# An antibody Fv against Immunity protein 51

The target is Immunity protein 51 of a polymorphic toxin system from Actinomycetes; the sequence used may be one domain of it. The site is a surface of strands flanked by helices and loops, mixing aromatic, aliphatic and charged side chains.

Target sequence: MSYTLAFWSGGVDLDPADTYRRFGDTGAVDGVEPVDRQLVVQSFAERLPGWTWGGQFLTPPGVDPENGSPVFDVHLGEQLVEFVGYGMTGSAANAVIDAMRALGFRLYDPQTGERFE

Starting Fv: VH: QVQLVESGGGVVQPGRSLRLSCAASGFTFSNLAMHWVRQAPGKGLEWVAVIAPNPDLKYSVDSVKGRFTISRDNSKNTLFLQMNSLRAEDTAVYYCAKSAEDPPAGNSLDVWGQGTTVTVSS VL: QSVLTQPPSVSAAPGQKVTISCSGSSSNGEYDTISWYQQLPGTAPKLLIYDDGQRPSGIPDRFSGSKSGTSTTLGITGLQTGDEADYYCGTDDRKLNSYVFGGGTKLTVL

Predicted complex (target, then binder):
């Protein structure tokens, strides 16, 4: 089971569900701010000590990857940052949400269609 | 020094099975996605499968789904490809490759093995 | 499934410049960044360019990558006979959780 947390900045007048769909269709959406990918990685290293990056994968501390422990498959796009959590806990999800909010990103939940502040 | 060494190739008849191995050294194997890529004689590269640091998270190209299974043993730094119901079109050199460690480069395959040859013929 | 299109071949004389294009189809979603791979005759592929234009350590700066829209270009200046190889672009397909290579470009140095 996976759960996706999607993040972008800007596009405040755009319909969130349509914006998310357009990332999937065209890759870029006018009115959405660009992502500074190095800043995201640096900020996560500072805010979430003990979380391990391995390429696109981000793993919370204290997990056992051999037993199907929690992991995030992370897309660092030009305008969209997406975390696909496998075995995601609420505390891990909230840590990701808090770190992204500190960078000025707003959460979109593709499972429910909700956009959050 | 980062090194990947494939083994387990050979000549088999259609319908038979083979198990490929890839021994990894010189990096933290358990942190990185690992891939199998194949190349039929005289043809281009074809991606076959990927396995994440979490061994339950894996994907493969449609043409091998249900026949090939990628797996890993993180305690032994070893990647595997179980190939069942082999067909003539599976004839290729099989490479293992690792994802780059740096997150912005993480969708690139930065180190490759030298390959192991699988020939499926009657 | 995503498709990366490359010319089947290019050629140029030693010392000259050549470019190799890689064009994507966005039929199934957002492309990630493009990598380029060099395959010398009889050898395994080698990462040449990642993240649309970054060079791994040990790759000379006469190899370059650039991106314009959905098209990515590998540039090779000061062409040498040792550059004669097959060149592949590659990228993630995030929607299909897969990786895709272009069909490859054979570079001939005349």
């Amino acid at each position: 089971m996976s759960y996706t947390l999607a993040f972008w900045s800007g596009g405040v007048d755009l319909d969130p569900a349509d914006t998310y769909r357009r990332f999937g269709d065209t890759g870029a959406v006018d009115g959405v701010e660009p992502v500074d990918r190095q800043l995201v990685v640096q900020s996560f290293a500072e805010r979430l000590p003990g979380w391990t990056w391995g390429g696109q994968f981000l793993t919370p501390p204290g997990v056992d990857p051999e037993n199907g422990s929690p992991v995030f498959d992370v897309h660092l796009g030009e305008q969209l940052v997406e975390f696909v959590g496998y075995g995601m806990t609420g505390s891990a999800a909230n840590a990701v949400i808090d770190a992204m909010r500190a960078l000025g990103f707003r959460l979109y939940d593709p499972q429910t269609g909700e956009r959050f502040e | 020094q980062v090194q990947l060494v494939e083994s387990g190739g050979g000549v088999v008849q259609p319908g038979r099975s083979l198990r490929l191995s890839c021994a990894a050294s010189g990096f933290t194997f358990s942190n990185l996605a690992m891939h199998w890529v194949r190349q039929a004689p005289g043809k281009g590269l074809e991606w076959v499968a990927v396995i994440a640091p979490n061994p339950d998270l894996k994907y493969s190209v449609d043409s091998v789904k249900g026949r090939f299974t990628i797996s890993r043993d993180n305690s032994k730094n070893t990647l595997f490809l179980q190939m069942n119901s082999l067909r003539a079109e599976d004839t290729a050199v099989y490479y293992c490759a690792k994802s780059a460690e740096d997150p912005p480069a993480g969708n690139s395959l930065d180190v490759w093995g030298q390959g192991t040859t699988v020939t499926v013929s009657s | 499934q995503s498709v990366l299109t490359q010319p089947p071949s290019v050629s140029a004389a030693p010392g000259q410049k050549v470019t190799i294009s890689c064009s994507g189809s966005s039929s199934n979603g957002e492309y990630d960044t493009i990598s380029w791979y060099q395959q010398l005759p009889g050898t395994a592929p080698k990462l040449l360019i990642y993240d649309d234009g970054q060079r791994p350590s040990g790759i000379p700066d006469r190899f370059s990558g650039s991106k314009s829209g959905t098209s990515t270009t590998l540039g090779i200046t000061g062409l040498q006979t040792g550059d004669e190889a097959d060149y592949y672009c590659g990228t993630d397909d995030r929607k299909l959780n897969s990786y895709v290579f272009g069909g490859g470009t054979k570079l001939t140095v005349l």

Binder residues carry H: for the heavy chain or L: for the light chain, and target residues have no prefix. Numbering runs sequentially along each chain, not by an antibody scheme. Every structure and every effect on binding is a computational prediction, not a measurement.

At the start, H:A33, H:A52, H:P53 and H:L57 gather around F57, H:P103 rests on V41, and L:E30 and L:R94 meet H75. Each step edits the baseline, the best design so far, and is compared with it.

## CDR-H3 and the surface from R37 to Q56

Step 1 makes H:P104L/L:N97H. The proline has no steady target contact, and the asparagine only grazes D73. The pair is predicted to render the binder far more potent at binding the target, and it enters the baseline. H:L104 lies against R37, Q38 and V41, while L:H97 merely brushes D73 and Y86. Leucine plausibly covers nonpolar helix surface beyond proline's reach, although neither edit is tested alone.

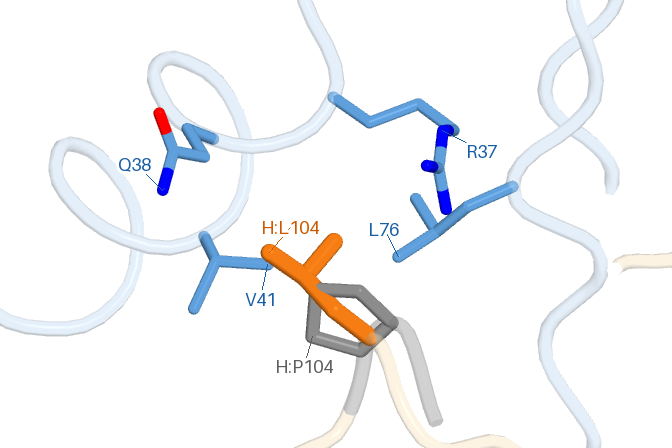
H:P104L beside R37, Q38 and V41, with the old side chain gray, the new one orange and target residues blue. Throughout, dashed lines are the polar contacts of just the one model drawn; the discussion ignores those that don't recur across predictions.

Step 2, H:P103E, replaces a proline that sits against V41 and W53. The variant's predicted affinity sinks far below the baseline. Glutamate touches the same residues, while H:L32 leaves G54 and H:Y59 gains a hydrogen bond to D73. The likely costs are a charge pressed against nonpolar groups and the loss of proline's restraint on the loop.

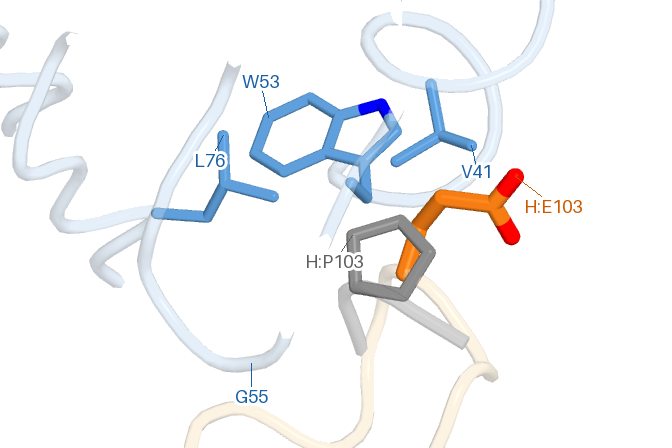
H:P103E with V41, W53, G55 and L76.

Step 3, H:N31D/H:P103S, changes an asparagine resting on T52 and the same proline on V41 and W53. For modelled binding, the pair is very harmful. Both new residues keep those partners, though L:R94 loses a hydrogen bond to H75. Serine is uncharged, so proline's shape or rigidity may matter in itself, but H:N31D could share the blame.

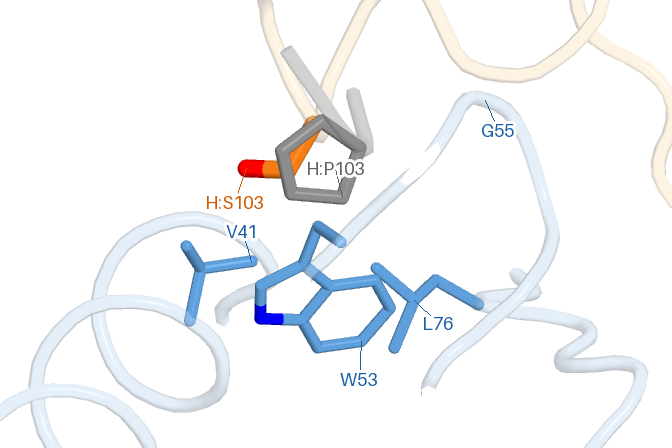
H:P103S with V41, W53, G55 and L76.

Step 4, H:E101S, shortens a glutamate that skims W53 and G55. The computed binding verdict is neutral, and the baseline stands. H:S101 forms a backbone-to-backbone hydrogen bond with G55, but H:Y59 loses its bond to Y86, and L:E30 approaches the like charge of E78. These changes may cancel, and a backbone bond need not depend on serine.

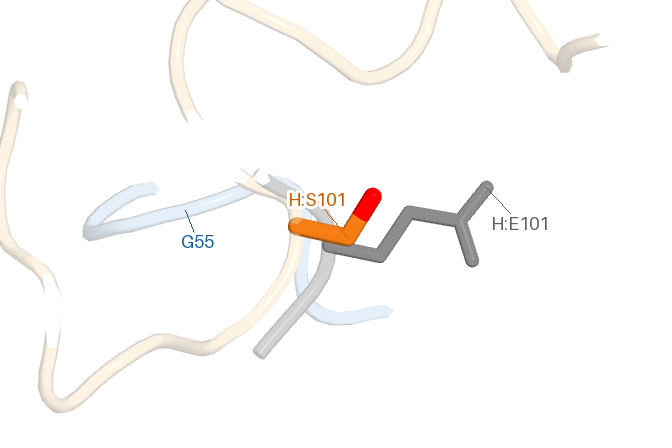
H:E101S beside G55.

Step 5, H:N107I, replaces an asparagine that hydrogen-bonds to Q56. The edit is predicted to make the binder more potent and is carried forward. Isoleucine leans against Q56. Elsewhere, L:R94 trades its hydrogen bond to H75 for one to the D73 backbone, and H:Y59 loses its bond to Y86. In this background, the gain may come from local packing or from the wider adjustment.

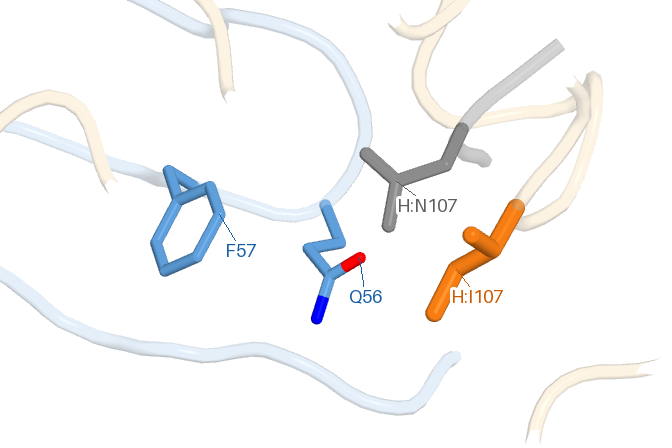
H:N107I with Q56 and F57.

## The light chain between R37 and the acidic patch

Step 6, L:R94Y, removes an arginine that forms salt bridges with D73 and E82, bonds to the D73 backbone and lies against H75. The variant's expected affinity falls below the baseline. Tyrosine keeps only the H75 contact, and several heavy-chain contacts rearrange. A neutral ring probably cannot replace a positive charge between two carboxylates.

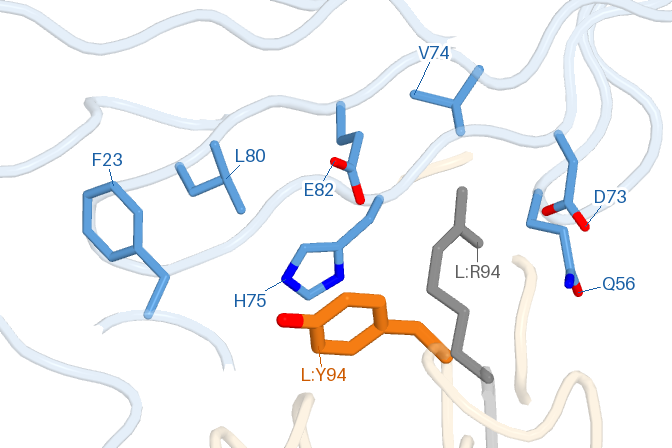
L:R94Y with D73, H75, E82 and their neighbors.

Step 7, L:T33Y, enlarges a threonine with no steady partner on the target. For predicted binding, the edit is inconsequential. Tyrosine lies along R37 and hydrogen-bonds to it, and L:K67 gains a salt bridge with E78, while the H:S75 backbone loses its bond to E66. The added polar contacts may do little more than repay the cost of displacing water.

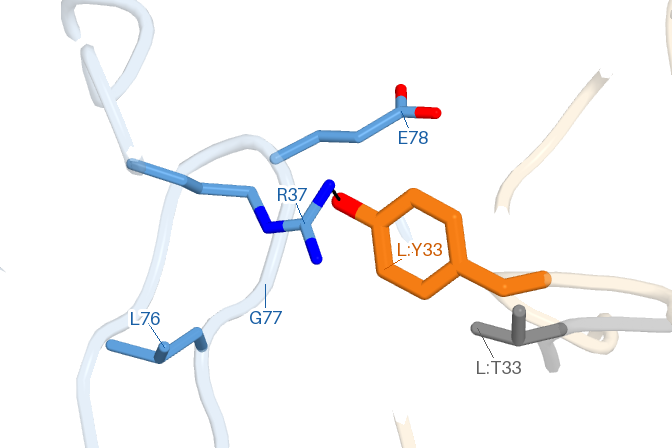
L:T33Y with R37, L76, G77 and E78.

Step 8 combines H:S30M/H:D102Y/L:Y31R. The serine touches P65, the aspartate grazes G55, and the tyrosine rests on H75 while hydrogen-bonding to E82. The computed binding verdict is strongly unfavorable. Neither new heavy-chain residue holds a steady contact, and L:R31 exchanges tyrosine's partners for a salt bridge with E78. Losing the ring against H75 is a plausible cost, but the three effects cannot be separated.

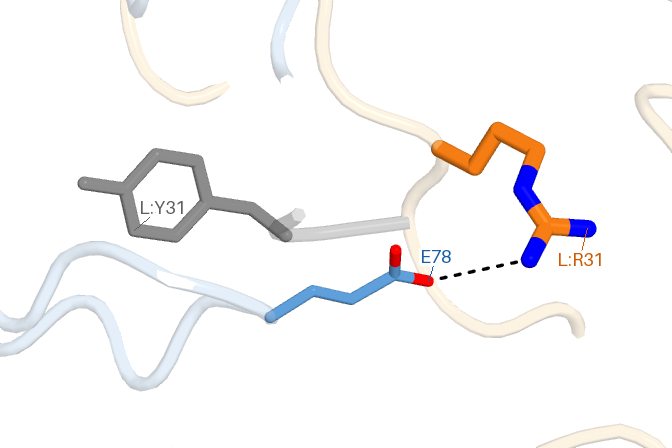
L:Y31R near E78, with the old binder laid onto the new pose.

## Around F57, D73 and the flanking loops

Step 9, H:S99E, replaces a serine that makes no lasting target contact. In the prediction, it leaves the binder neither more nor less potent. Glutamate just reaches Q56 and F57, probably too lightly to matter in this setting.

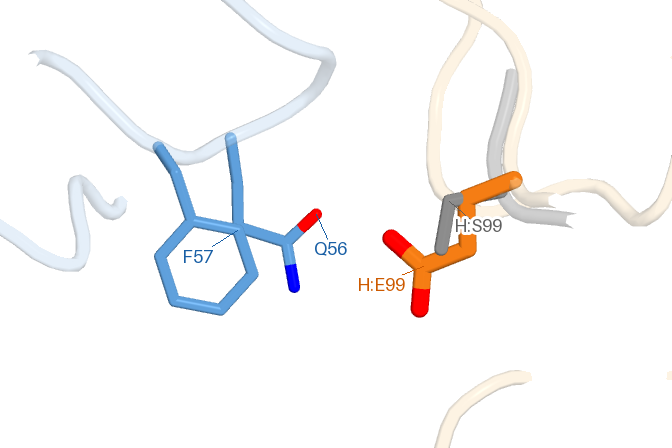
H:S99E with Q56 and F57.

Step 10 makes H:A52F/L:E30L/L:D51E. H:A52 touches F57, and L:D51 pairs with R37. L:E30 lies against F23, H75, G77 and E78 and hydrogen-bonds to the backbones of F23, E78 and Q79. The variant's modelled affinity stays about level with the baseline. H:F52 keeps F57 and L:E51 keeps the salt bridge, but L:L30 retains only packing against F23. Greater nonpolar burial may offset the lost bonds, though the contacts alone do not explain the tie.

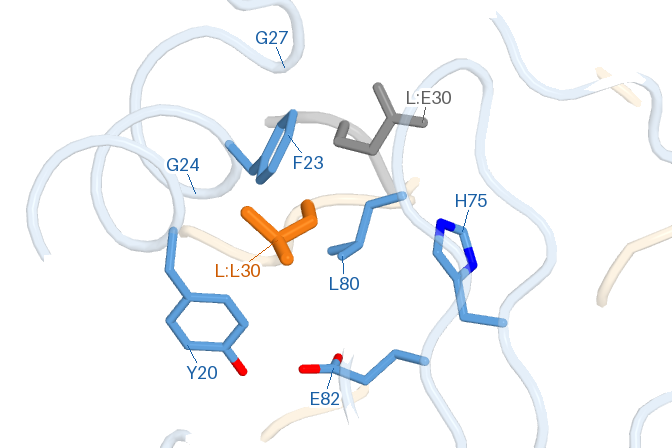
L:E30L with F23, G27, H75 and nearby target residues.

Step 11, L:D92R, reverses the charge of an aspartate that has no steady target contact. For computed binding, the edit makes little difference. Arginine forms a salt bridge with D73, touches Q56 and bonds to the V74 backbone, and other polar contacts appear elsewhere. However, L:R94 gives up both its salt bridge and its hydrogen bond to D73, so here one arginine may simply be standing in for the other.

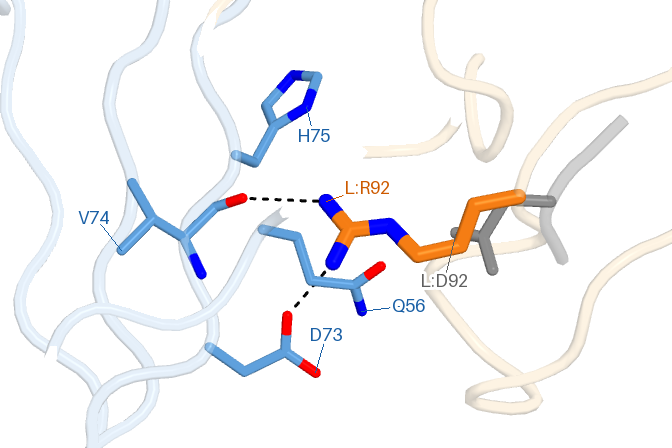
L:D92R with Q56, D73, V74 and H75.

Step 12 joins L:T33Y/L:D92R, at two positions that do not engage the target in the baseline. The predicted binding verdict is neutral. L:Y33 meets R37 and E78, bonding to the E78 backbone, and L:R92 again reaches D73 and V74. Meanwhile H:I107 leaves Q56, and L:R94 loses its bond to the D73 backbone. Gains and losses appear to balance.

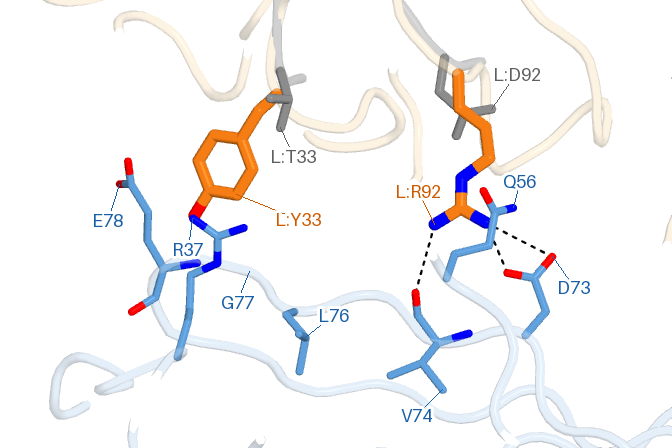
L:T33Y/L:D92R with R37, Q56, D73, V74 and E78.

Step 13 pairs H:S99E/L:T33Y, again replacing residues without steady partners. The combination is expected to leave the binder about as potent as the baseline, which is still the design from step 5. Glutamate brushes Q56, and tyrosine rests on R37 and bonds to it. Heavy-chain hydrogen bonds to E66 and G68 disappear, perhaps offsetting these additions.

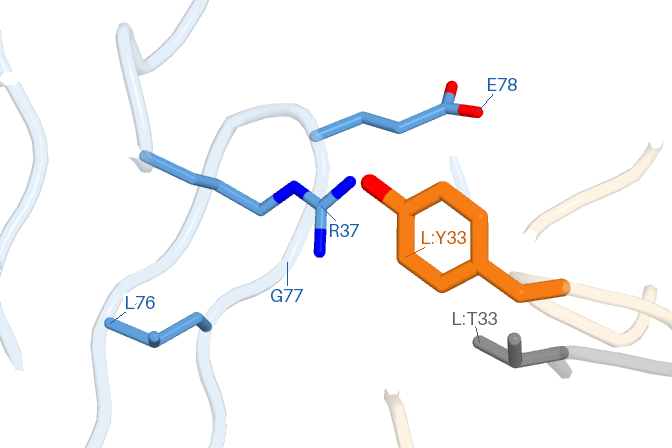
L:T33Y beside R37, L76, G77 and E78.

## Heavy- and light-chain contacts across the site

Step 14, H:P103K/L:D51Y, changes the proline on V41 and W53 and the aspartate paired with R37. The variant's predicted affinity drops far below the baseline. The binder cannot be placed reliably on the target, so no new contacts can be assigned. Removing the proline and a salt bridge together may undermine this side of the interface, consistent with the other replacements of H:P103.

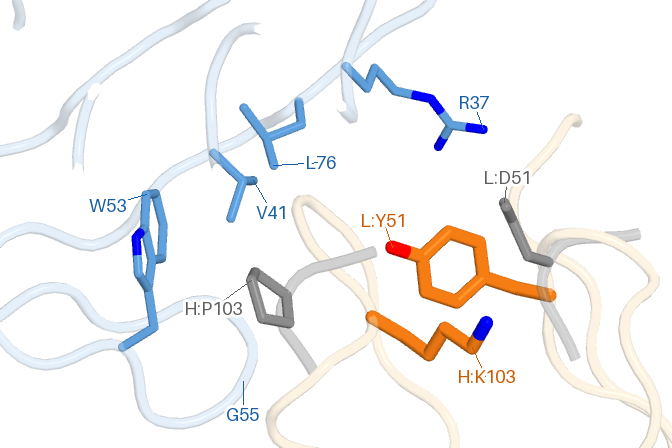
H:P103K/L:D51Y near R37, V41 and W53, with the variant laid onto the earlier design's pose.

Step 15 makes H:N31P/H:A33P/L:R94L. The asparagine now only grazes T52 and G54, the alanine touches F57, and the arginine engages D73, E82 and H75. For modelled binding, the set is harmful. The prolines settle against T52 and F57, respectively, while leucine keeps only H75. The missing salt bridges are a likely cause, as in step 6, although the prolines may contribute.

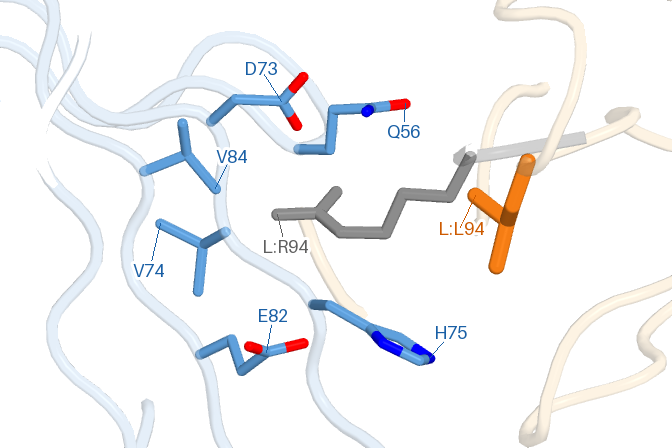
L:R94L with D73, H75, E82 and their neighbors.

Step 16 combines H:S99E/H:I107N/L:D92R. The serine and aspartate lack steady contacts, and the isoleucine leans on Q56. The computed binding verdict is favorable, and this variant becomes the baseline. H:E99 brushes F57, the restored H:N107 hydrogen-bonds to Q56, and L:R92 forms a salt bridge with D73 while L:R94 keeps its own.

H:S99E and L:D92R are each neutral alone, and isoleucine outperforms asparagine in step 5, so the effects seem to depend on one another. All three positions can reach Q56, and asparagine may suit that neighborhood better once the other two change. No single edit can take the credit.

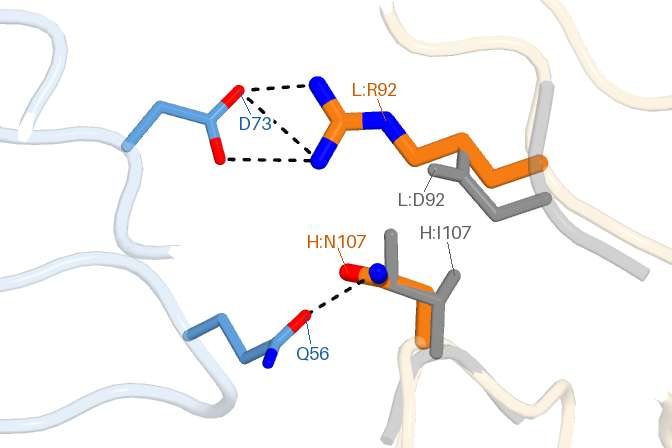
H:I107N/L:D92R with Q56 and D73.

## The whole interface

The best design overall comes from step 16. It differs from the start by H:S99E/H:P104L/L:D92R/L:N97H, is predicted to bind far better, and has a confidently modelled interface.

Final Fv: VH: QVQLVESGGGVVQPGRSLRLSCAASGFTFSNLAMHWVRQAPGKGLEWVAVIAPNPDLKYSVDSVKGRFTISRDNSKNTLFLQMNSLRAEDTAVYYCAKEAEDPLAGNSLDVWGQGTTVTVSS VL: QSVLTQPPSVSAAPGQKVTISCSGSSSNGEYDTISWYQQLPGTAPKLLIYDDGQRPSGIPDRFSGSKSGTSTTLGITGLQTGDEADYYCGTRDRKLHSYVFGGGTKLTVL

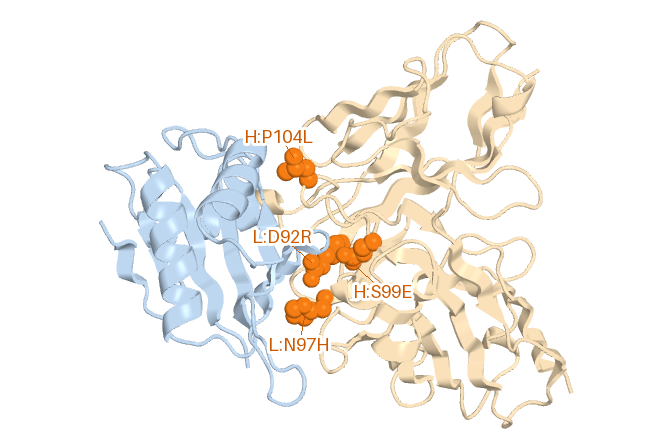
The final complex, with the target pale blue, the binder pale orange and side chains that differ from the start as orange spheres.

On the heavy chain, the predictions favor nonpolar side chains in the middle of CDR-H3: proline at H:103 against V41 and W53, and leucine at H:104 along the R37 helix, the latter tested only together with L:N97H. H:A33, H:A52 and H:P53 enclose F57, and H:L57 covers Y86. The choice at H:107, facing Q56, depends on context: isoleucine is favored with H:S99 and L:D92, but the best combination has asparagine with H:E99 and L:R92.

On the light chain, they favor complementary charges: arginine at L:94 against D73 and H75, joined by arginine at L:92 in that same combination. The best design also keeps an acid at L:51 opposite R37 and tyrosine at L:31 against H75, although neither is tested alone.

The predictions argue against charged or small polar residues at H:103 and against uncharged replacements at L:94. They also offer no reward for extra contacts as such, since tyrosine at L:33 reaches the target in every setting tried without improving modelled binding.